Minibinder mutations against an Onchocercidae NIDO domain-containing protein

The target is a NIDO domain-containing protein from Onchocercidae, possibly a single domain of it: MLARLTLSVHNKFHQKDFRARSLFIISYDRMLQIDTDQENSFQVVIARGDNATFAMYLFEQIESDSGLSGFSSGIEFFELPFEMLANGSNINERGKWLFRIDGIVPLHCPAGTLDPPLCQRECDAGTWGFRCENKCHCRNDIPCDFATGFCSNAQCADGWTGISCFEG

The starting design is a 70-residue minibinder: MIEFEVGGARVRDDEDLEITRIRYSRDSPDVEVPFELGGQRLRASKDRNRFLIEVDIRWKIFALQFRRRN

The two are predicted to dock like this:
Amino acid sequence: MLARLTLSVHNKFHQKDFRARSLFIISYDRMLQIDTDQENSFQVVIARGDNATFAMYLFEQIESDSGLSGFSSGIEFFELPFEMLANGSNINERGKWLFRIDGIVPLHCPAGTLDPPLCQRECDAGTWGFRCENKCHCRNDIPCDFATGFCSNAQCADGWTGISCFEG
Amino acid sequence: MIEFEVGGARVRDDEDLEITRIRYSRDSPDVEVPFELGGQRLRASKDRNRFLIEVDIRWKIFALQFRRRN
């Protein structure tokens, strides 16, 4: 579990220096929907490092036909799509949903993707990063990597430097 | 029955990893389990219709909540 979670944080949220200091694993085994025989098995993992906190939902089995999953810091509630809990994902890992929750505004999608909760849309060409908020700065105006901002020709446009060409 | 596992795995490179595992089964009583480890506060709860995790005083994480019948 830890190694797989760490790999997802590194590859999907581009936090290569993330190392968990605390890991809280809360498991709910075969919980019954009220007045039914519908069983629901699921986990939440809270992974806390020096500079980041991630929440991961794991839905093994959801037999209930309705319900609510989501999170809030008191400002807004983010809801997962109930019909897709066990079969969907925002990180292309069926039944797994990963969110960064240590900021004022949580990150609902991996870098380079849009449209939570499924995050299937990629950034428009010429943009990159979380919520696609950064512009590419590659020589000859070529598009950069949607997630990282790396230029395929390894050359920044005039006036820019650094691995993602985001420095002046 | 509520199962607890409190432990740590220490990485040789001066890193501490503390792992807390809380497992609710169907037969577990409806209780809230408060926990603090390394200055981090967590409360996990189970009742008939709501499975909630509070992290510090800010985050409420609804693992699942059943909706009431009409």

All structures and changes in binding described here are computed predictions, and none has been checked by experiment.

Round 1 makes W59->I + A63->W in the starting binder, and the result ranks far worse. Binder W59 lies against target F71, S72, S73, I101 and P106 and hydrogen-bonds to the I101 backbone, whereas isoleucine only touches S73 and I101. The new tryptophan at binder position 63 leaves target Y28 for V44 and Y57. Either the lost ring at 59 or crowding at 63 could be responsible. The starting design remains the template, the design on which new mutations are made.

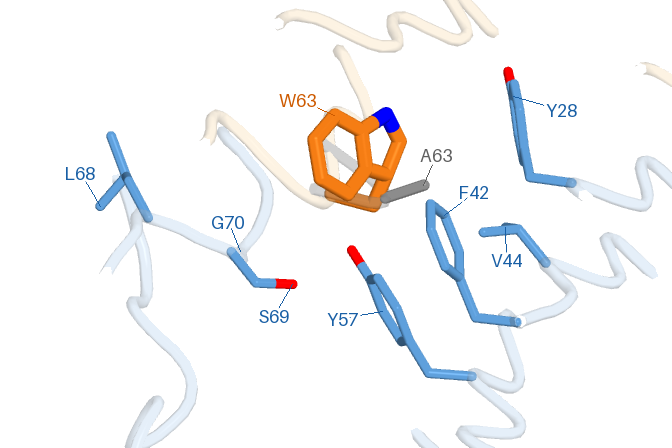
Binder A63->W near target Y28, F42, V44 and Y57, with the old side chain in gray, the new one in orange and target residues in blue. The close-ups each come from a single predicted structure, whose polar contacts are dashed; only those that persist from model to model count as bonds in the text.

Round 2, E15->P + F62->Y, ranks about level with the template and is not kept. Binder position 15 has no steady contact before or after. Tyrosine at 62 preserves the backbone hydrogen bonds to target Y57 and G70 and still rests on target F77, so its hydroxyl appears to add little.

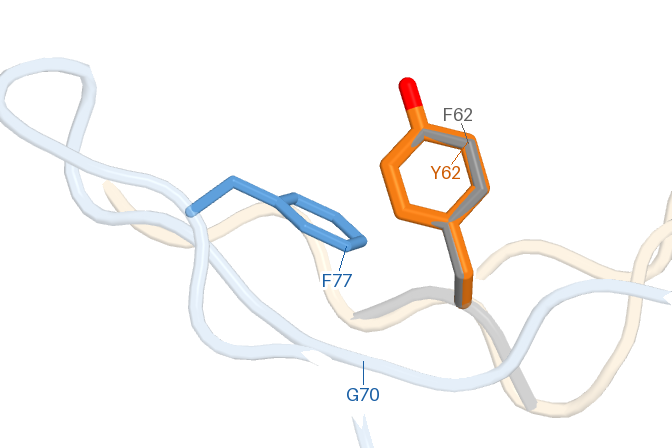
Binder F62->Y beside target G70 and F77.

With T20->V + Y24->F, round 3 ranks better and becomes the template. Both positions are in the binder's first strand, whose backbone pairs with the target's. The contacts do not change: binder residue 20 touches target F24, and binder residue 24 touches target I26 and Y28. Each mutation removes a hydroxyl beside hydrophobic side chains, which may make burial less costly, but their contributions cannot be separated.

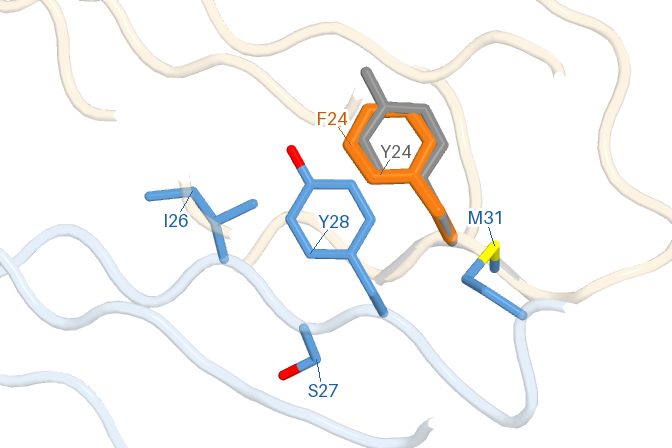
Binder Y24->F among target I26, S27, Y28 and M31.

Round 4 combines F24->H + R58->Y + W59->Q + F62->L and ranks much worse. Binder H24 keeps its backbone pairing but loses target I26. In the fifth strand, binder Q59 only grazes target S72 to G74, and binder L62 gives up target F77 and the hydrogen bonds to Y57 and G70. Binder Y58 gains target T53 and D102, apparently too little to offset replacing the large hydrophobic rings. The template stands.

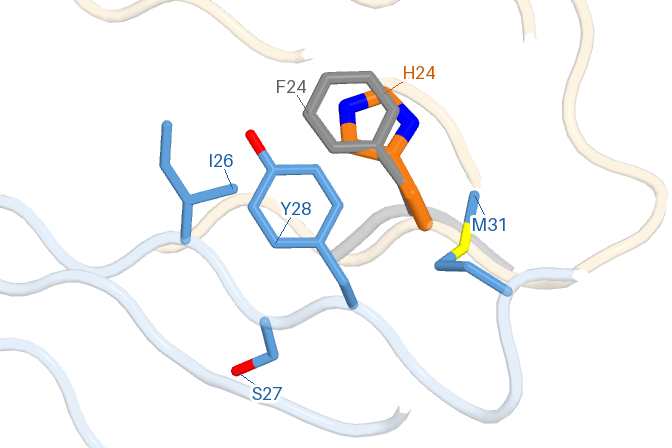
Binder F24->H with target I26, S27, Y28 and M31.

In round 5, R23->E + F51->Y + F62->Y + L64->D ranks far worse and is discarded. The binder cannot be placed reliably, so only the old contacts offer clues. Binder R23 forms a salt bridge with target D29, which glutamate would be expected to repel. Binder L64 sits against target F42 and F82, an unfavorable setting for a charge. These are likelier causes than F62->Y, which is tolerated in round 2, although F51->Y may also contribute.

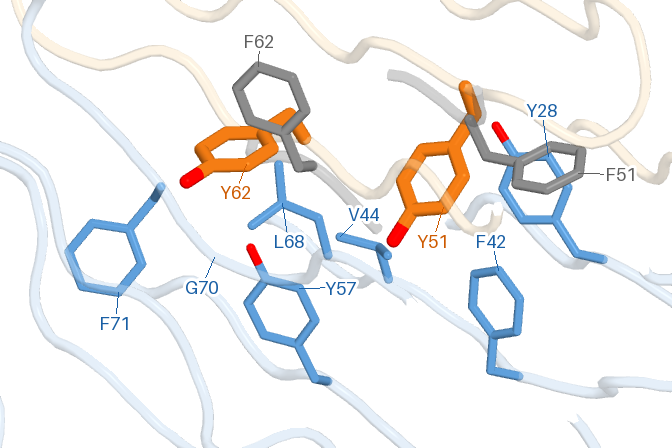
Binder F51->Y + F62->Y with target Y28, F42, Y57, G70 and F71.

Round 6 tries I22->F + R23->K + R26->M + F66->L, leaving the rank essentially unchanged. Binder F22 maintains the strand pairing, and binder K23 retains the salt bridge to target D29. Binder M26 loses the salt bridge to target E39, while binder L66 keeps target Q33 but loses L32, I34 and N40. Those contacts may be dispensable, or offset by gains such as a backbone hydrogen bond from binder R67 to target Q33. Nothing is carried forward.

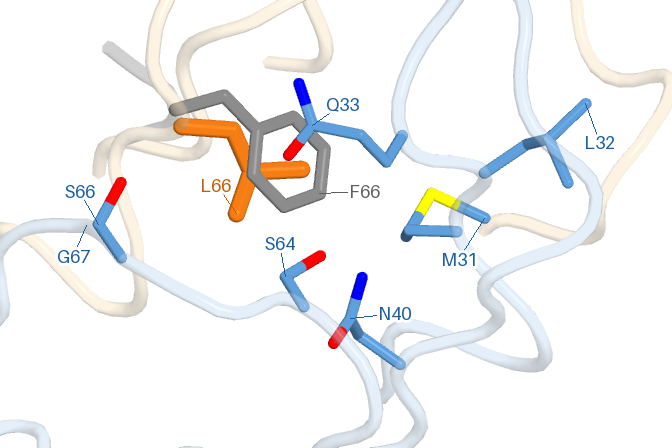
Binder F66->L near target M31, L32, Q33 and N40.

L17->F + E18->K + A63->I + L64->M, in round 7, ranks about the same as the template. Binder F17 adds target L23, and binder K18 pairs through its backbone as glutamate does. Binder M64 keeps target F42 and F82 and extends to F59, S69 and L85, while binder I63 leaves target Y28 and F42 for F77. Gains and losses may cancel, and the template is retained.

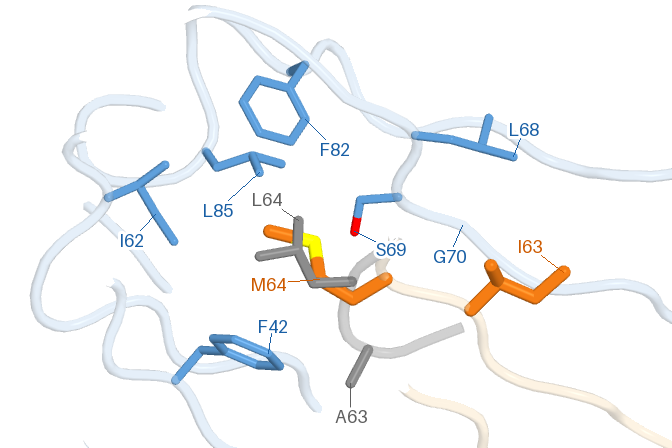
Binder A63->I + L64->M among target F42, S69, G70, F82 and L85.

Round 8 introduces R58->I + W59->Y + I61->T + F62->S, which ranks worse and is dropped. Binder Y59 still reaches target F71 and I101 but loses P106 and the hydrogen bond to I101. Binder S62 remains paired with target G70 but no longer covers F77, and binder I58 makes only glancing contact. Binder Y59 and T61 both hydrogen-bond to target Y57, yet these polar contacts seem not to repay the lost packing.

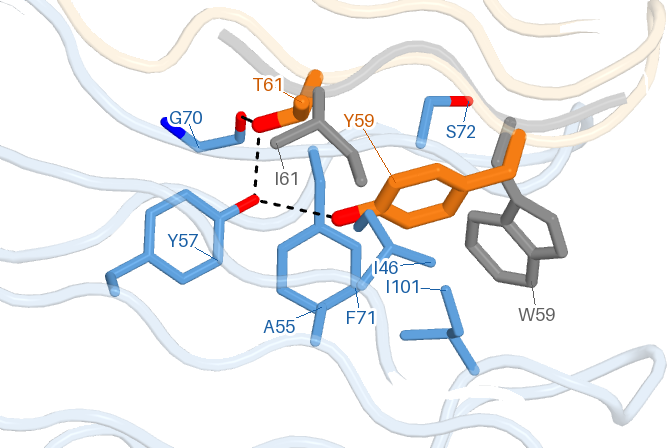
Binder W59->Y + I61->T near target I46, Y57, F71 and I101.

The round 9 design, L17->D + V20->L + K46->S + F51->S, ranks far worse. In a binder loop, L17 nestles against target L2, A20, R21 and S22, and aspartate loses nearly all of this. The neighboring binder E18 also loses its backbone bond to target R21. The serines at binder positions 46 and 51 largely uncover target M31, whereas binder L20 matches valine's contacts. Lost packing is a plausible cause, though the round does not show which site matters. The template is unchanged.

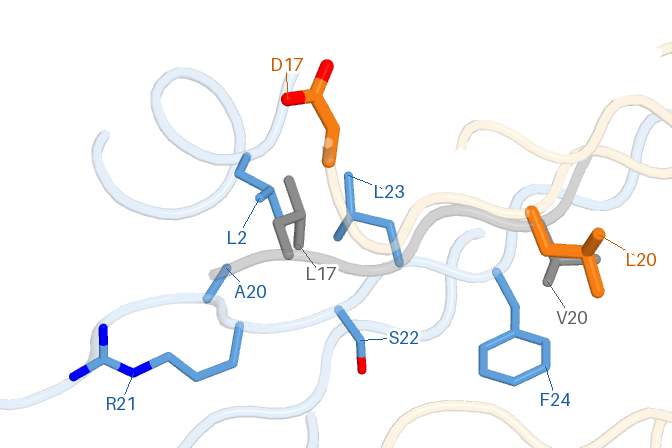
Binder L17->D + V20->L along target L2 and A20 to F24.

Round 10 makes S45->E + I53->M + F62->R + A63->L and ranks much worse, so it is set aside. Binder E45 keeps its backbone bond to target Y28, and binder M53 trades target V44 for F24 and I46. Binder R62 still meets target F77 but loses the bond to Y57, and binder L63 exchanges target F42 for V44. These modest shifts do not clearly explain so large a drop; charge at 62 or awkward packing at 53 and 63 are possibilities.

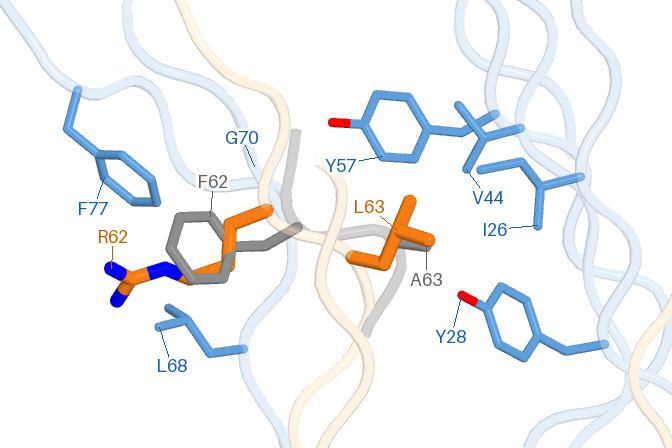
Binder F62->R + A63->L with target Y28, V44, Y57 and F77.

After D16->E + F24->E + R58->H + F66->L in round 11, the design ranks far worse and is rejected. Binder positions 16 and 58 change little in their contacts, and L66 retreats to target Q33, as it does with no net cost in round 6. Suspicion therefore falls on binder E24. It still touches target I26 and Y28, but presses a carboxylate against hydrophobic side chains, close to the acidic target D29.

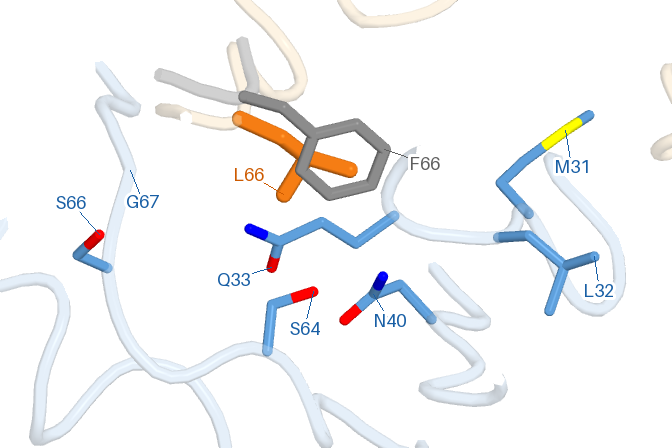
Binder F66->L beside target L32, Q33, N40 and S64.

Round 12, I22->L + L37->Y, makes no real difference to the rank and is not adopted. Binder L22 keeps the backbone bonds to target I25 and S27, and binder Y37 leans on target F24 as leucine does. Together with round 6, this suggests that position 22 accepts various hydrophobic side chains while the strands stay paired.

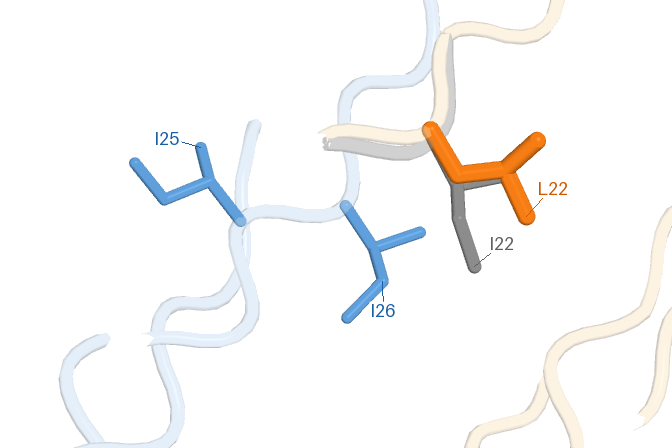
Binder I22->L next to target I25 and I26.

In round 13, L17->F + F66->L ranks on a par with the template, which stays in place. Binder F17 again adds target L23. Binder L66 again loses target L32, I34 and N40, while the backbone of binder R67 picks up target Q33. Both loop positions appear to accommodate either leucine or phenylalanine.

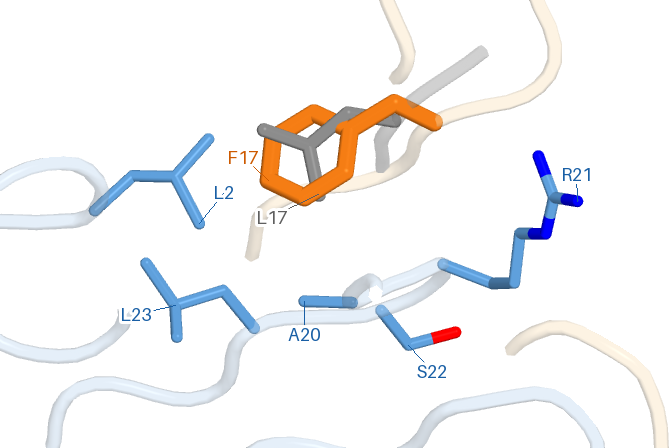
Binder L17->F with target L2 and A20 to L23.

Round 14 brings R23->H + F35->R + F62->W + R67->K, ranks better and supplies the new template. Binder W62 preserves the backbone bonds and the contact with target F77, and its broader ring also lies over target G70, where the lack of a side chain presumably leaves room. Binder K67 gains a backbone hydrogen bond to target Q33. Binder H23 touches target D29 without the former salt bridge, and binder R35 only brushes target F24. The tryptophan is a plausible contributor, but no variant isolates it.

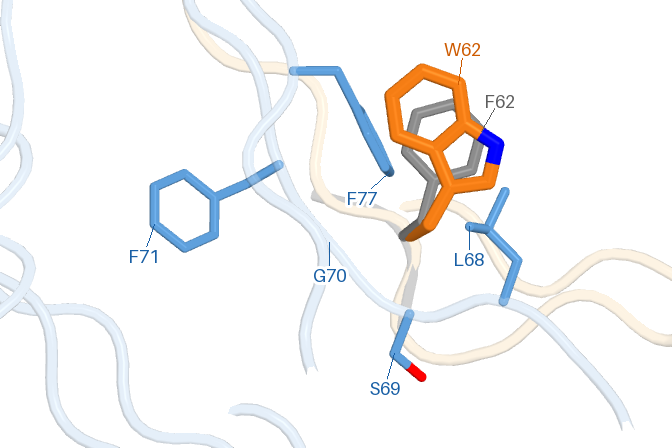
Binder F62->W near target L68 to F71 and F77.

M1->H + F4->I + E18->L + F66->V ranks worse in round 15 and is not kept. Binder positions 1 and 4 make no lasting contact, and L18 preserves the backbone pairing. The clearest change is at binder position 66, where phenylalanine spans target M31, L32, Q33, N40 and S64 and valine reaches only Q33. Leucine is tolerated with similarly sparse contacts on the earlier template, so contacts alone do not fully explain the decline.

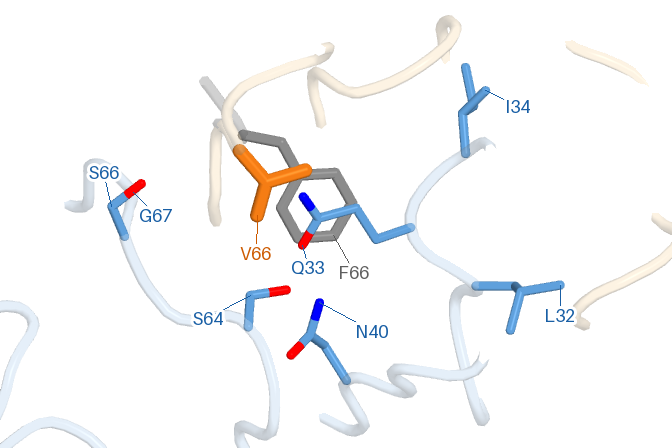
Binder F66->V among target L32, Q33, I34, N40 and S64.

Round 16 tests L17->D + V20->L + Q40->F + F51->A, and the rank holds roughly steady. Binder D17 again sheds most of its contacts, while L20 keeps those of valine. Binder F40 adds target I46 and T53 to F24 and R48, and binder A51 still touches target Y28, M31 and F42. The first two mutations also appear in round 9, so either the serines there are the main problem or F40 compensates here, though the templates also differ. These mutations are not carried forward.

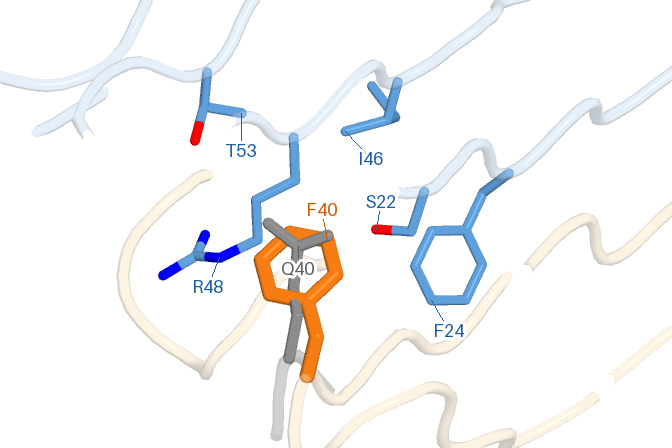
Binder Q40->F with target F24, I46, R48 and T53.

With E15->R + S25->V + A44->R + F66->Q, round 17 ranks far worse and is discarded. No trustworthy bound arrangement emerges, leaving the cause uncertain. In the template, binder E15 and S25 hardly meet the target, whereas binder A44 sits against target I26, where a long, charged arginine would probably fit poorly. Glutamine at 66 also removes a broad hydrophobic surface.

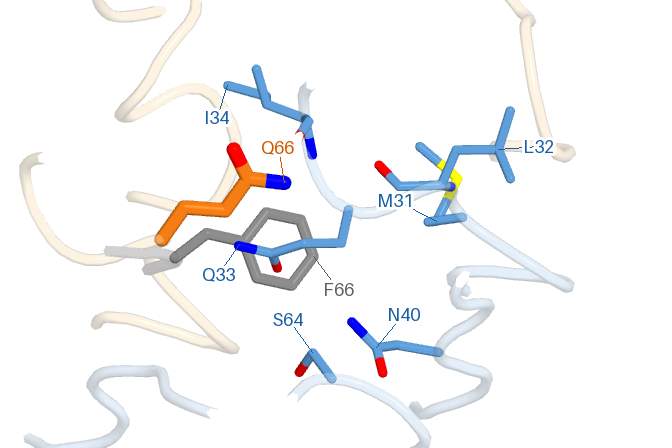
Binder F66->Q near target M31 to I34, N40 and S64.

Round 18, R58->P + F66->A, ranks much worse, and the template stays. Binder P58 has only faint contact with target S73, and proline, lacking a backbone NH, may distort the strand just ahead of binder W59. Binder A66 gives up target M31, L32, N40 and S64 and scarcely reaches Q33. Either mutation could account for the drop.

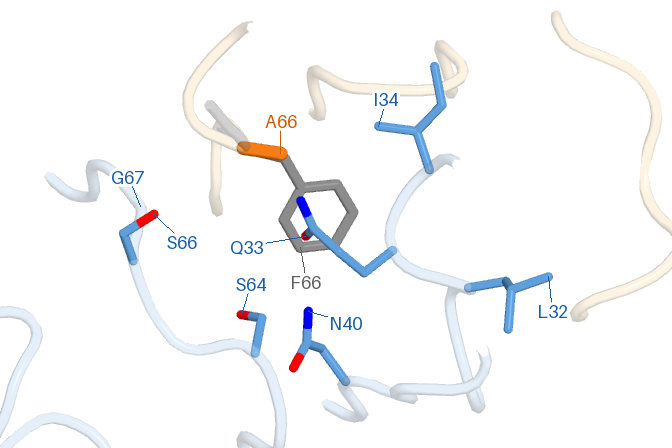
Binder F66->A with target L32, Q33, N40, S66 and G67.

The best design overall is the round 14 template, which carries T20->V + R23->H + Y24->F + F35->R + F62->W + R67->K. It ranks far better than the starting design, and its interface is predicted with confidence.

Its sequence is: MIEFEVGGARVRDDEDLEIVRIHFSRDSPDVEVPRELGGQRLRASKDRNRFLIEVDIRWKIWALQFKRRN

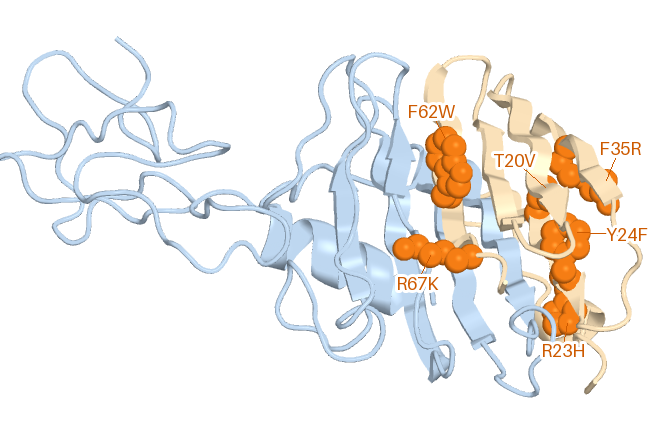
The whole final complex, with the target in pale blue, the binder in pale orange and side chains that differ from the start as orange spheres.

The predictions favor a binder that pairs backbones with two stretches of this target and fills the space between with hydrophobic side chains. Binder residues 18 to 26 run along target R21 to D29, and binder residues 60 to 65 along target L68 to S72. In the binder's first strand, the preferred combination is valine at 20, against target F24, and phenylalanine at 24, against target I26 and Y28. In its fifth strand, the favored residues are tryptophan at 59 by target F71, I101 and P106, an aromatic ring at 62 over target G70 and F77, and leucine or methionine at 64 by target F42 and F82. Alanine is the safest choice at binder positions 44 and 63, although isoleucine is tolerated at 63 in one combination. Binder position 66 is best left as phenylalanine or leucine.

Binder positions 17 and 22 allow some hydrophobic variety, and the salt bridges to target D29 and E39 appear optional. The predictions argue against charge at binder positions 24, 44, 62 and 64, smaller residues at 59, loss of the ring at 62, tryptophan or leucine at 63, serines at 46 and 51, proline at 58, and small or polar residues at 66. Every round changes several positions together, so each of these preferences is an inference from combinations.